The antibody Fv covered a stretch of β-strands and their adjoining loops on a DP-EP family protein from Shewanella, a surface where aromatic and aliphatic side chains lay beside a polar, acidic region. All structures and effects on binding described here came from computation rather than experiment.

Target sequence: MENTTGHAIFITLTVTLGKNNIPIFSYSNNDEPIIITKKSVITYELSDETEKGLKFIGATFDTPFDGIIDAVTVSNDGQLIHLLDLDQITGKTNFQFVLSNAQNSLMLISKDPQVINREEN

Starting Fv: VH: EVQLVQSGAEVKKPGASVKVSCKASGYTFTSYSMHWVRQAPGQGLEWIGGIYGRGSDTKYRRKFQGRVTMTADTSTSTVYMELSSLRSEDTAVYYCTRLAPESLGGAFDYWGQGTLVTVSS VL: DVQVTQSPSSLSASVGDRVTITCRSSQSFPNVFGYNFLSWYLHKPGKAPQLLIYGASDRASGVPDRFSGSGSGTDFTLTISSLQPEDFATYYCLQLEDSLRTFGQGTKVEIK

Co-folded model of the target and the binder:
Amino acid sequence: MENTTGHAIFITLTVTLGKNNIPIFSYSNNDEPIIITKKSVITYELSDETEKGLKFIGATFDTPFDGIIDAVTVSNDGQLIHLLDLDQITGKTNFQFVLSNAQNSLMLISKDPQVINREEN
Amino acid sequence: EVQLVQSGAEVKKPGASVKVSCKASGYTFTSYSMHWVRQAPGQGLEWIGGIYGRGSDTKYRRKFQGRVTMTADTSTSTVYMELSSLRSEDTAVYYCTRLAPESLGGAFDYWGQGTLVTVSS
Amino acid sequence: DVQVTQSPSSLSASVGDRVTITCRSSQSFPNVFGYNFLSWYLHKPGKAPQLLIYGASDRASGVPDRFSGSGSGTDFTLTISSLQPEDFATYYCLQLEDSLRTFGQGTKVEIK
């Protein structure tokens, strides 16, 4: 009996405030594209260094119907966001994370992580 | 190559504080979160909390909230865990461990050698 | 608060035996698109814990293939297909729920 499938990728998104309180987004994979060669769950964990109580709300996609990312879900505490990639369509996609502050009164949009689906060699 | 080297054993009285260090080497320190796990005599492993990003975001198990403080010094690649208001029940071996990003599904891949903290009346 | 319980708490077995250890939660383990953030660790006295299994079923690098993980719902298992003398240890499961981690209480495996 097997109910666990797929590969998991775990990345930290760090949010800091730069000059003039401009949010700065950095990723533990150094903004490298995420390469997917089999069904995967891509997880981003939030490291909020802004002291604004940030949490994930969701993701937006430049090309939402390209079939590259199949689903998105956010953890109950808003500290993780998960993207399902079935790797059924070869291609590239870009997306942005949407975050809110503790009061849910403002939203931030991250810079564009990229996923590349390709066939396993 | 990857090493986590912890400070030496400590003996403390009830009510005191202890600060255990964990020096990391062999990888990019700021790209991985660091976590603390303890084992009391005759007991199992217990997750205490983790420190994320550049050291200003922490997550603690509720049981330790208010007594534990984790900090990081990026210039020395060292994480610290301070536990205050010590009780005899806090006698344990304390481990630091690295969150394995990207390929290991958020598991802990490297561990320090452990630091015995003894709290005796 | 999620509780994670392992069974048995301890067991004795002979070299060559098949050993099965379960990790059970009071609530369904978090399941993200069919992926379970559950890992298994081996811990020997005086040594640091060692990762065996991640993602419920994937072996960490260098882990012998006699170790396997599986499971569904609230129940996950670690199986040692043919117990070796070096497998004397305490085994722990670890569950990620949201951003929090919870270990099972451990299962001590003694070789007879």
């Amino acid at each position: 009996m097997e109910n666990t499938t797929g590969h998991a990728i775990f990345i930290t998104l760090t949010v800091t405030l730069g000059k003039n309180n401009i949010p700065i987004f950095s990723y533990s994979n150094n903004d490298e594209p995420i390469i997917i060669t089999k069904k995967s769950v891509i997880t981003y964990e939030l490291s909020d260094e802004t002291e604004k109580g940030l949490k994930f709300i969701g993701a937006t996609f430049d090309t939402p119907f390209d079939g590259i990312i199949d689903a998105v879900t956010v953890s109950n505490d808003g500290q993780l966001i998960h993207l399902l990639d079935l790797d059924q369509i070869t291609g590239k996609t870009n997306f942005q994370f949407v975050l809110s502050n503790a009061q849910n009164s403002l939203m931030l949009i991250s810079k564009d992580p990229q996923v590349i689906n390709r066939e396993e060699n | 190559e990857v090493q986590l080297v912890q400070s030496g054993a400590e003996v403390k009285k009830p009510g005191a504080s202890v600060k255990v260090s964990c020096k990391a080497s062999g990888y990019t320190f700021t790209s991985y979160s660091m976590h603390w796990v303890r084992q009391a005599p005759g007991q199992g492993l217990e997750w205490i909390g983790g420190i994320y990003g550049r050291g200003s975001d922490t997550k603690y198990r509720r049981k330790f909230q208010g007594r534990v403080t984790m900090t990081a010094d990026t210039s020395t690649s060292t994480v610290y865990m301070e536990l205050s208001s010590l009780r005899s029940e806090d006698t344990a071996v304390y481990y630091c461990t690295r969150l394995a990003p990207e390929s290991l599904g958020g598991a802990f891949d490297y561990w320090g050698q452990g630091t015995l903290v003894t709290v005796s009346s | 608060d999620v509780q994670v319980t392992q069974s048995p708490s301890s067991l004795s077995a002979s070299v060559g035996d098949r050993v099965t250890i379960t990790c059970r939660s009071s609530q369904s383990f978090p399941n993200v698109f069919g992926y379970n953030f559950l890992s298994w660790y081996l811990h020997k006295p005086g040594k640091a814990p060692q990762l065996l299994i991640y993602g419920a079923s994937d072996r960490a690098s260098g882990v012998p293939d006699r170790f396997s993980g599986s499971g569904s719902g609230t129940d996950f298992t670690l199986t040692i297909s043919s117990l070796q003398p070096e497998d004397f240890a305490t085994y722990y499961c670890l569950q990620l729920e949201d951003s929090l981690r919870t270990f099972g209480q451990g299962t001590k495996v003694e070789i007879k």

Residues are numbered sequentially along each chain, with no antibody scheme. Binder residues are marked VH or VL, and unmarked ones belong to the target. At the outset, VH L99, VL F37 and VL L96 gathered around F10, while CDR-H2 followed the segment from E45 to E49.

## Mutant 1: three loops

Computationally, the binder carrying VH G105->P and VL S57->G/S99->R bound less favorably than the starting Fv, which remained the reference, meaning the best design so far. In CDR-L3, VL S99 had hydrogen-bonded to D77 through both backbone and side chain, whereas VH G105 only grazed A8 and F10, and VL S57 had no lasting contact. Arginine might seem a natural partner for D77, but the mutant could not be placed reliably, and the responsible swap remained unknown.

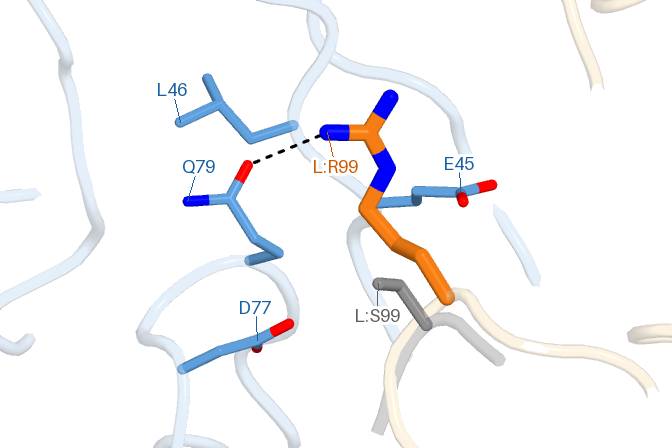
VL S99->R is shown near E45, D77 and Q79, with the old side chain gray, the new one orange and target residues blue. Here and below, any dashes link polar atoms that lie close in one sampled model; some don't hold up in repeat predictions, and the text doesn't count them.

## Mutant 2: proline in CDR-H3

Under VH E102->P, the interface was predicted to become stronger. The glutamate had held F10 through a hydrogen bond between their backbones. Proline kept that bond and added packing against T4, I11 and N29, and its ring may also have stiffened the loop in a shape suited to the target strand. This mutant became the reference.

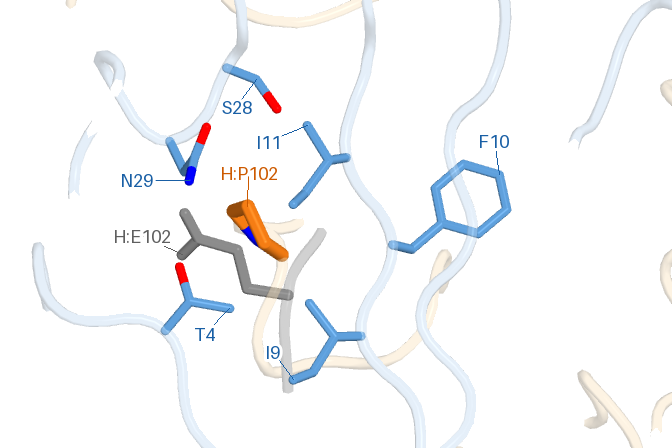
VH E102->P is shown with T4, F10, I11 and N29.

## Mutant 3: aspartate in CDR-H3

In silico, VH P102->D lowered affinity relative to the reference. Aspartate lost both the proline's packing and the backbone bond to F10, and merely brushed A8 and I9. A short, charged side chain seemed poorly suited to this largely nonpolar stretch.

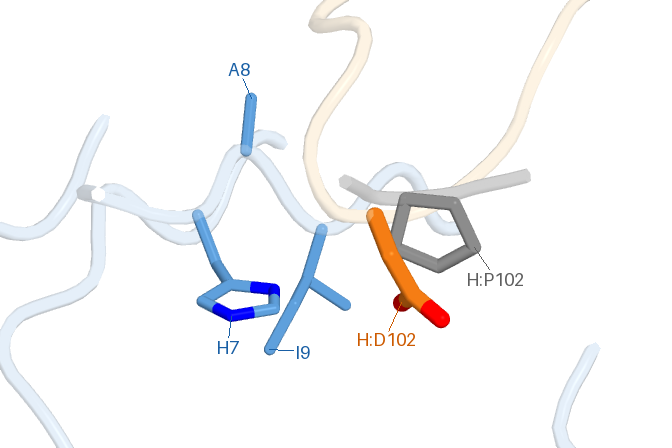
VH P102->D is shown beside H7, A8 and I9, with the old binder laid onto the new pose.

## Mutant 4: two glutamates

The binder carrying VH R54->E/P101->E was computed to bind more favorably than the reference. VH residue 54, in CDR-H2, bonded to E49 through its backbone both before and after the charge reversal, and VH residue 101, in CDR-H3, had no persistent contact in either form. Nearby, VH S31 gained packing on S28, while VH P102 lost I11, VL F37 lost T43 and VL D98 lost S75. These contacts did not explain the gain. Both swaps were carried forward.

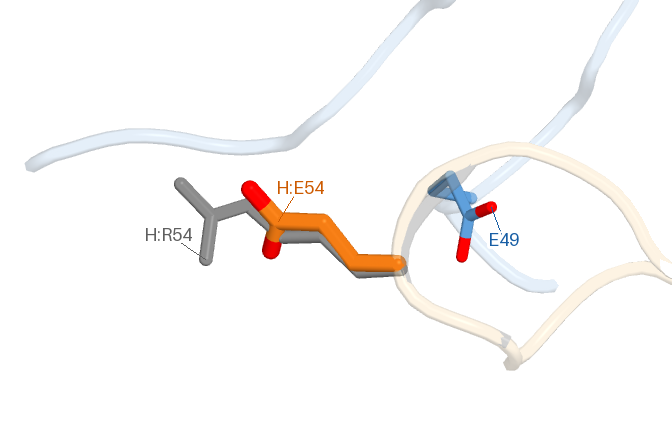
VH R54->E is shown next to E49.

## Mutant 5: lysine in CDR-H1

With VH S31->K, the modelled interface became neither stronger nor weaker. Lysine still rested against S28 and added a hydrogen bond to the backbone of Y27, perhaps offset by the cost of ordering a long, flexible side chain. The reference kept its serine.

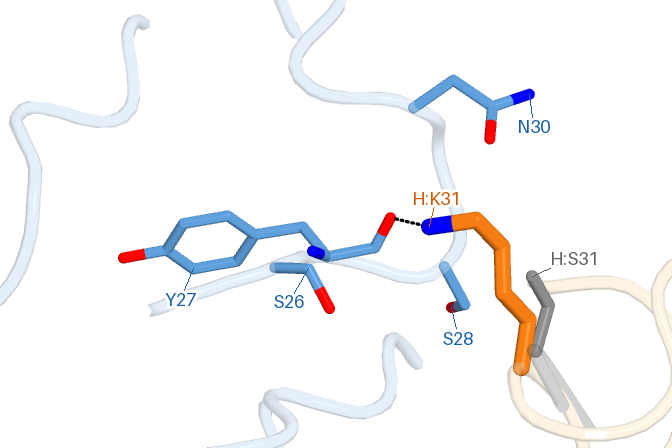
VH S31->K is shown with S26, Y27, S28 and N30.

## Mutant 6: CDR-L1 and CDR-L3

In silico, VL F33->E/L96->F/D98->G raised affinity, and all three swaps entered the reference. VL F33 had lain across a broad patch including V41, T73, H82 and L84, which glutamate gave up for a faint touch on L86. At VL 96, phenylalanine packed on F10 as leucine had, now pairing two aromatic rings. Glycine at VL 98 surrendered a hydrogen bond to the backbone of N76 but removed a carboxylate beside D77. Better aromatic packing or reduced repulsion may have outweighed the losses, though no swap was tested alone.

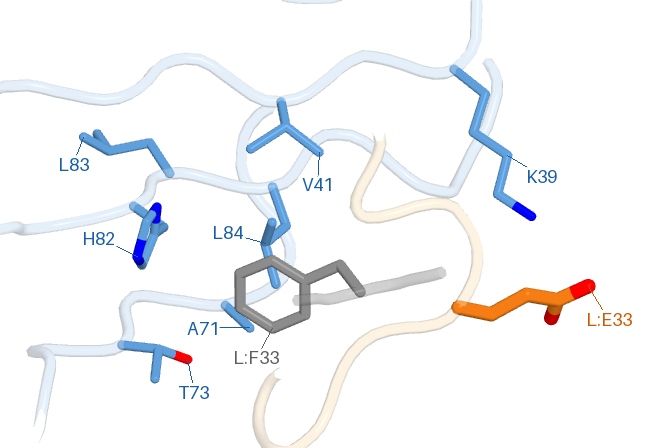
VL F33->E is shown with V41, A71, T73, H82 and L84.

## Mutant 7: serine in CDR-H3

Computationally, the binder carrying VH P102->S bound far less favorably than the reference. Serine preserved the backbone bond to F10 but lost the packing on I11 and N29, and VH K59 lost its hydrogen bond to Q79. New VL contacts with N76 and L80 did not compensate. This lone swap suggested that the proline ring itself mattered, through packing, rigidity or both.

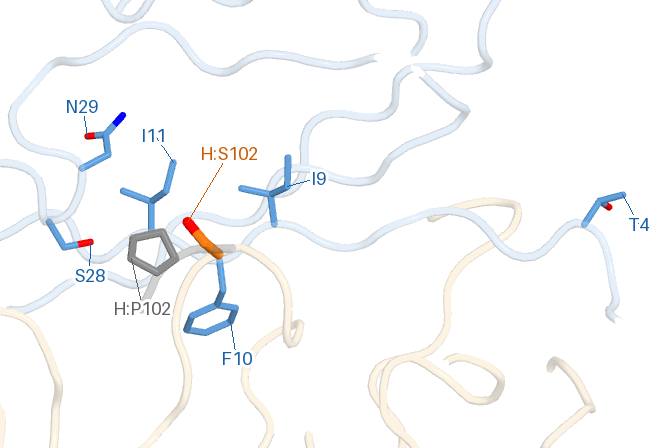
VH P102->S is shown with F10, I11 and N29.

## Mutant 8: two tyrosines and a glycine

Under VH Y52->H/G105->M and VL Y35->L, the predicted interface became much weaker. VH Y52 had hydrogen-bonded to E45, VH G105 had paired with the backbone of A8, and VL Y35 had leaned on V41. No dependable pose emerged. Methionine may have crowded the close approach that glycine allowed, but either tyrosine swap could also have contributed.

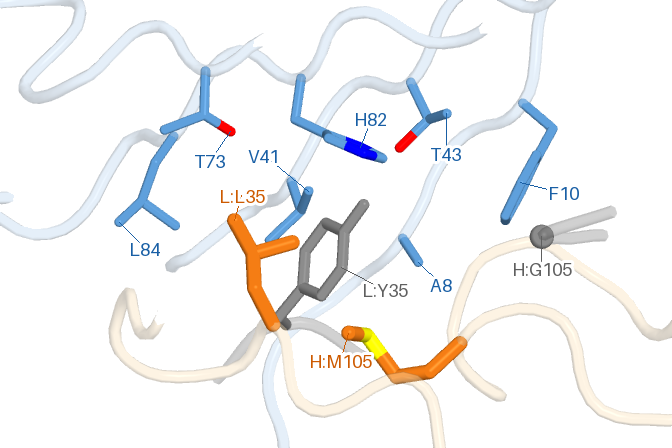
VL Y35->L and VH G105->M are shown with A8, F10, V41 and H82.

## Mutant 9: CDR-H2 and CDR-L3

VH K59->N with VL G98->Y was expected to lower affinity sharply. The lysine had stretched along E45 to hydrogen-bond with Q79 and the backbone of L46, while VL G98 had lain lightly against S75, D77 and L80. Asparagine was possibly too short, or tyrosine too bulky, but the mutant's placement was too uncertain to tell.

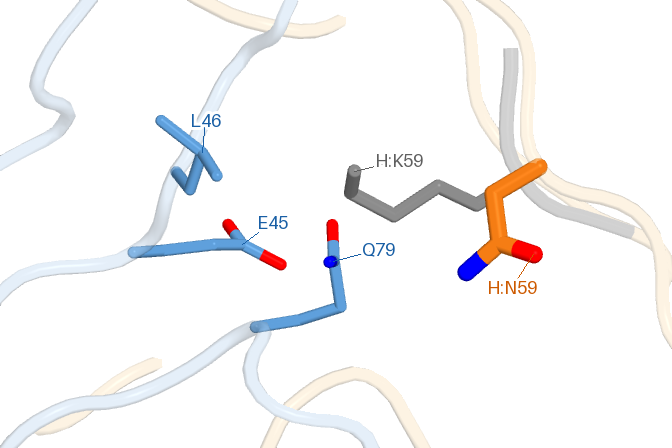
VH K59->N is shown near E45, L46 and Q79, with the mutant laid onto the earlier design's pose.

## Mutant 10: larger side chains in VH

The binder carrying VH S56->K/P102->I/G105->M was computed to bind far less favorably than the reference. VH S56 had only skimmed E49, but the other two positions had fastened CDR-H3 to the backbone of F10 and A8. Disturbing that pairing was a plausible cause, although there was no trustworthy pose to confirm it.

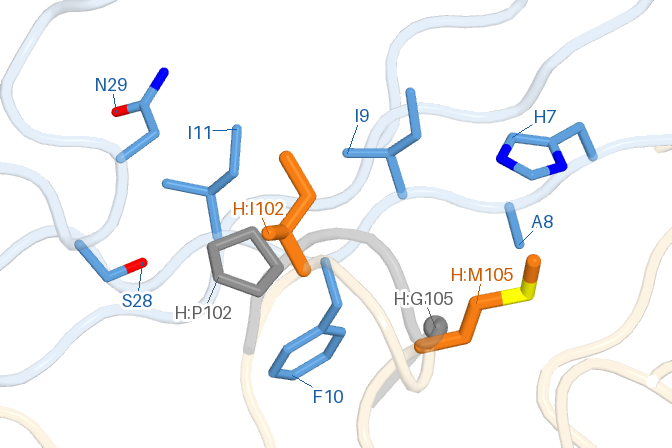
VH P102->I/G105->M is shown with A8, F10, I11 and N29.

## Mutant 11: across the VH loops

With VH M34->I/S56->T/L99->Q, the modelled interface weakened greatly. VH residue 34 made no lasting target contact in either form, and threonine at VH 56 gained packing and a hydrogen bond with E49. Glutamine at VH 99 still met F10, but put a polar amide where leucine had offered hydrocarbon. Since the contact survived, its changed chemistry was a possible, unproven explanation.

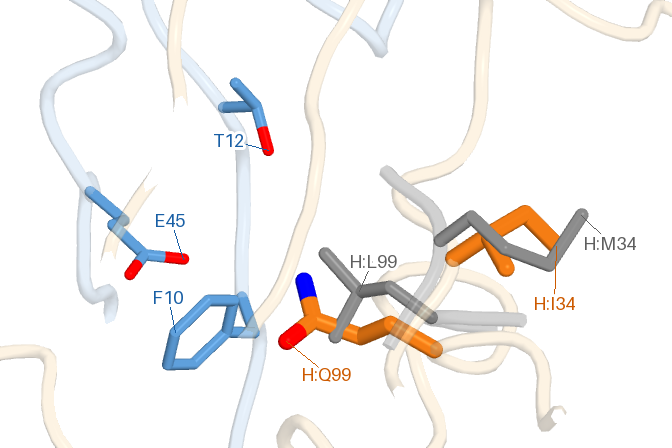
VH M34->I/L99->Q is shown with F10, T12 and E45.

## Mutant 12: two glycines and a threonine

In silico, VH E54->G/S56->T/P102->G lowered affinity. VH residue 54 let go of E49, while the new threonine hydrogen-bonded to it. Glycine at VH 102 kept the bond to F10 without the packing on I11 and N29. VH Y52 also left E45 for T12, suggesting that more flexible loops had settled into a less favorable arrangement.

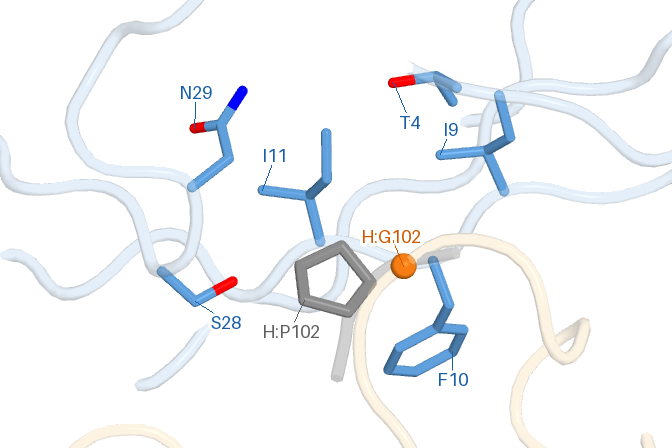
VH P102->G is shown with F10, I11 and N29.

## Mutant 13: CDR-H1 and CDR-L1

Computationally, the binder carrying VH S31->D and VL P30->S/Y35->F bound less favorably than the reference. Aspartate lost a light touch on S28, and serine lost the packing of VL P30 on T73. Phenylalanine covered V41 as tyrosine had. The missing T73 contact was the most visible change, though its share of the effect was unknown.

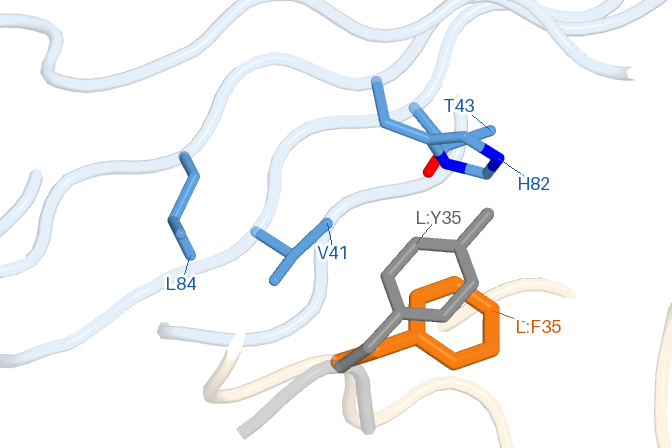
VL Y35->F is shown with V41, T43, H82 and L84.

## Mutant 14: leucine, asparagine and phenylalanine

Under VH E54->L/P102->N and VL Y35->F, the interface was predicted to become much weaker. Leucine traded the backbone bond to E49 for packing, and phenylalanine spread beyond V41 to G6, H7, K39, S40 and L84. Asparagine, like serine before it, retained the F10 bond but lost I11 and N29. The wider contact elsewhere apparently could not make up for the proline.

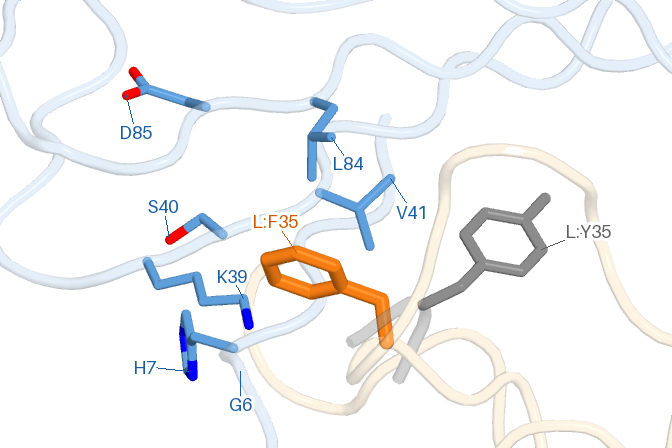
VL Y35->F is shown with G6, H7, K39, S40, V41 and L84.

## Mutant 15: arginine in CDR-H2

In silico, VH G53->R left affinity essentially unchanged, and the swap was not kept. Glycine had grazed E49, whereas arginine reached toward T14, S26, Y27 and S28 without engaging them firmly. The position seemed to have room for a large side chain but little to offer it.

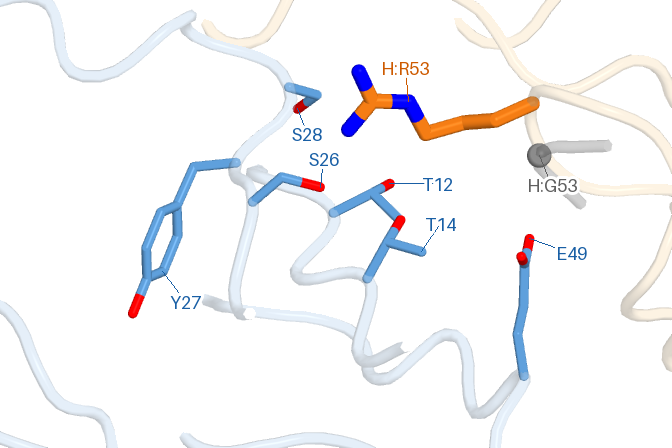
VH G53->R is shown with T14, S26, Y27, S28 and E49.

## Mutant 16: CDR-H3 and CDR-L3

The binder carrying VH L99->Y/P102->A and VL G98->L was computed to bind far less favorably than the reference. The swaps enlarged a side chain resting on F10, removed the ring that met I11 and N29, and added bulk near D77. Any of these could have spoiled the fit, and no reliable pose was found to distinguish them.

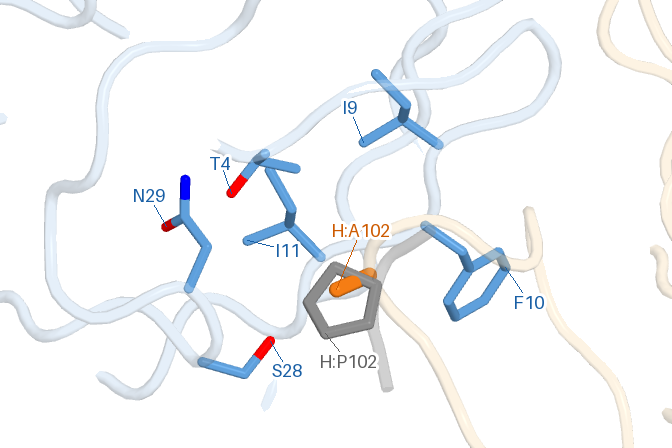
VH P102->A is shown near F10, I11 and N29, with the mutant laid onto the earlier design's pose.

## What the surface favored

The best design was mutant 6, which had accumulated VH R54->E/P101->E/E102->P and VL F33->E/L96->F/D98->G. It was predicted to bind far better than the starting Fv, with a confidently modelled interface.

Final Fv: VH: EVQLVQSGAEVKKPGASVKVSCKASGYTFTSYSMHWVRQAPGQGLEWIGGIYGEGSDTKYRRKFQGRVTMTADTSTSTVYMELSSLRSEDTAVYYCTRLAEPSLGGAFDYWGQGTLVTVSS VL: DVQVTQSPSSLSASVGDRVTITCRSSQSFPNVEGYNFLSWYLHKPGKAPQLLIYGASDRASGVPDRFSGSGSGTDFTLTISSLQPEDFATYYCLQFEGSLRTFGQGTKVEIK

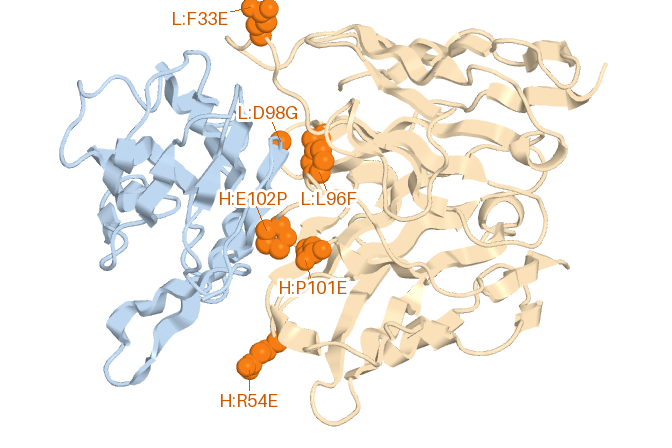
The final complex is shown with the target pale blue, the binder pale orange and the side chains that differ from the start as orange spheres.

The predictions favored a CDR-H3 paired with the target backbone at A8 and F10, with glycine at VH 105 and proline at VH 102. The proline had the clearest support, since glutamate, aspartate and serine each fared worse in direct comparisons. Around the F10 ring, the favored side chains were nonpolar: VH L99, VL F37 and VL F96. In CDR-L1, VL P30, VL V32 and VL Y35 extended the packing to T73, L84 and V41.

On the polar side, the favored design offered well-placed hydrogen-bonding groups. VH Y52 bonded to E45 and VL R101 formed a salt bridge with it, VH D57 held S47 and D48, the long VH K59 reached L46 and Q79, and the small VL S99 met D77, with glycine beside it at VL 98. Support for these choices came from modelled contacts and combined swaps, and was therefore less direct.

Adding positive charge at VH 31 or VH 53 brought no predicted benefit. The predictions argued firmly against replacing VH P102, and more tentatively against bulk at VH 105 or VL 98, a polar side chain at VH 99, or a shorter one at VH 59.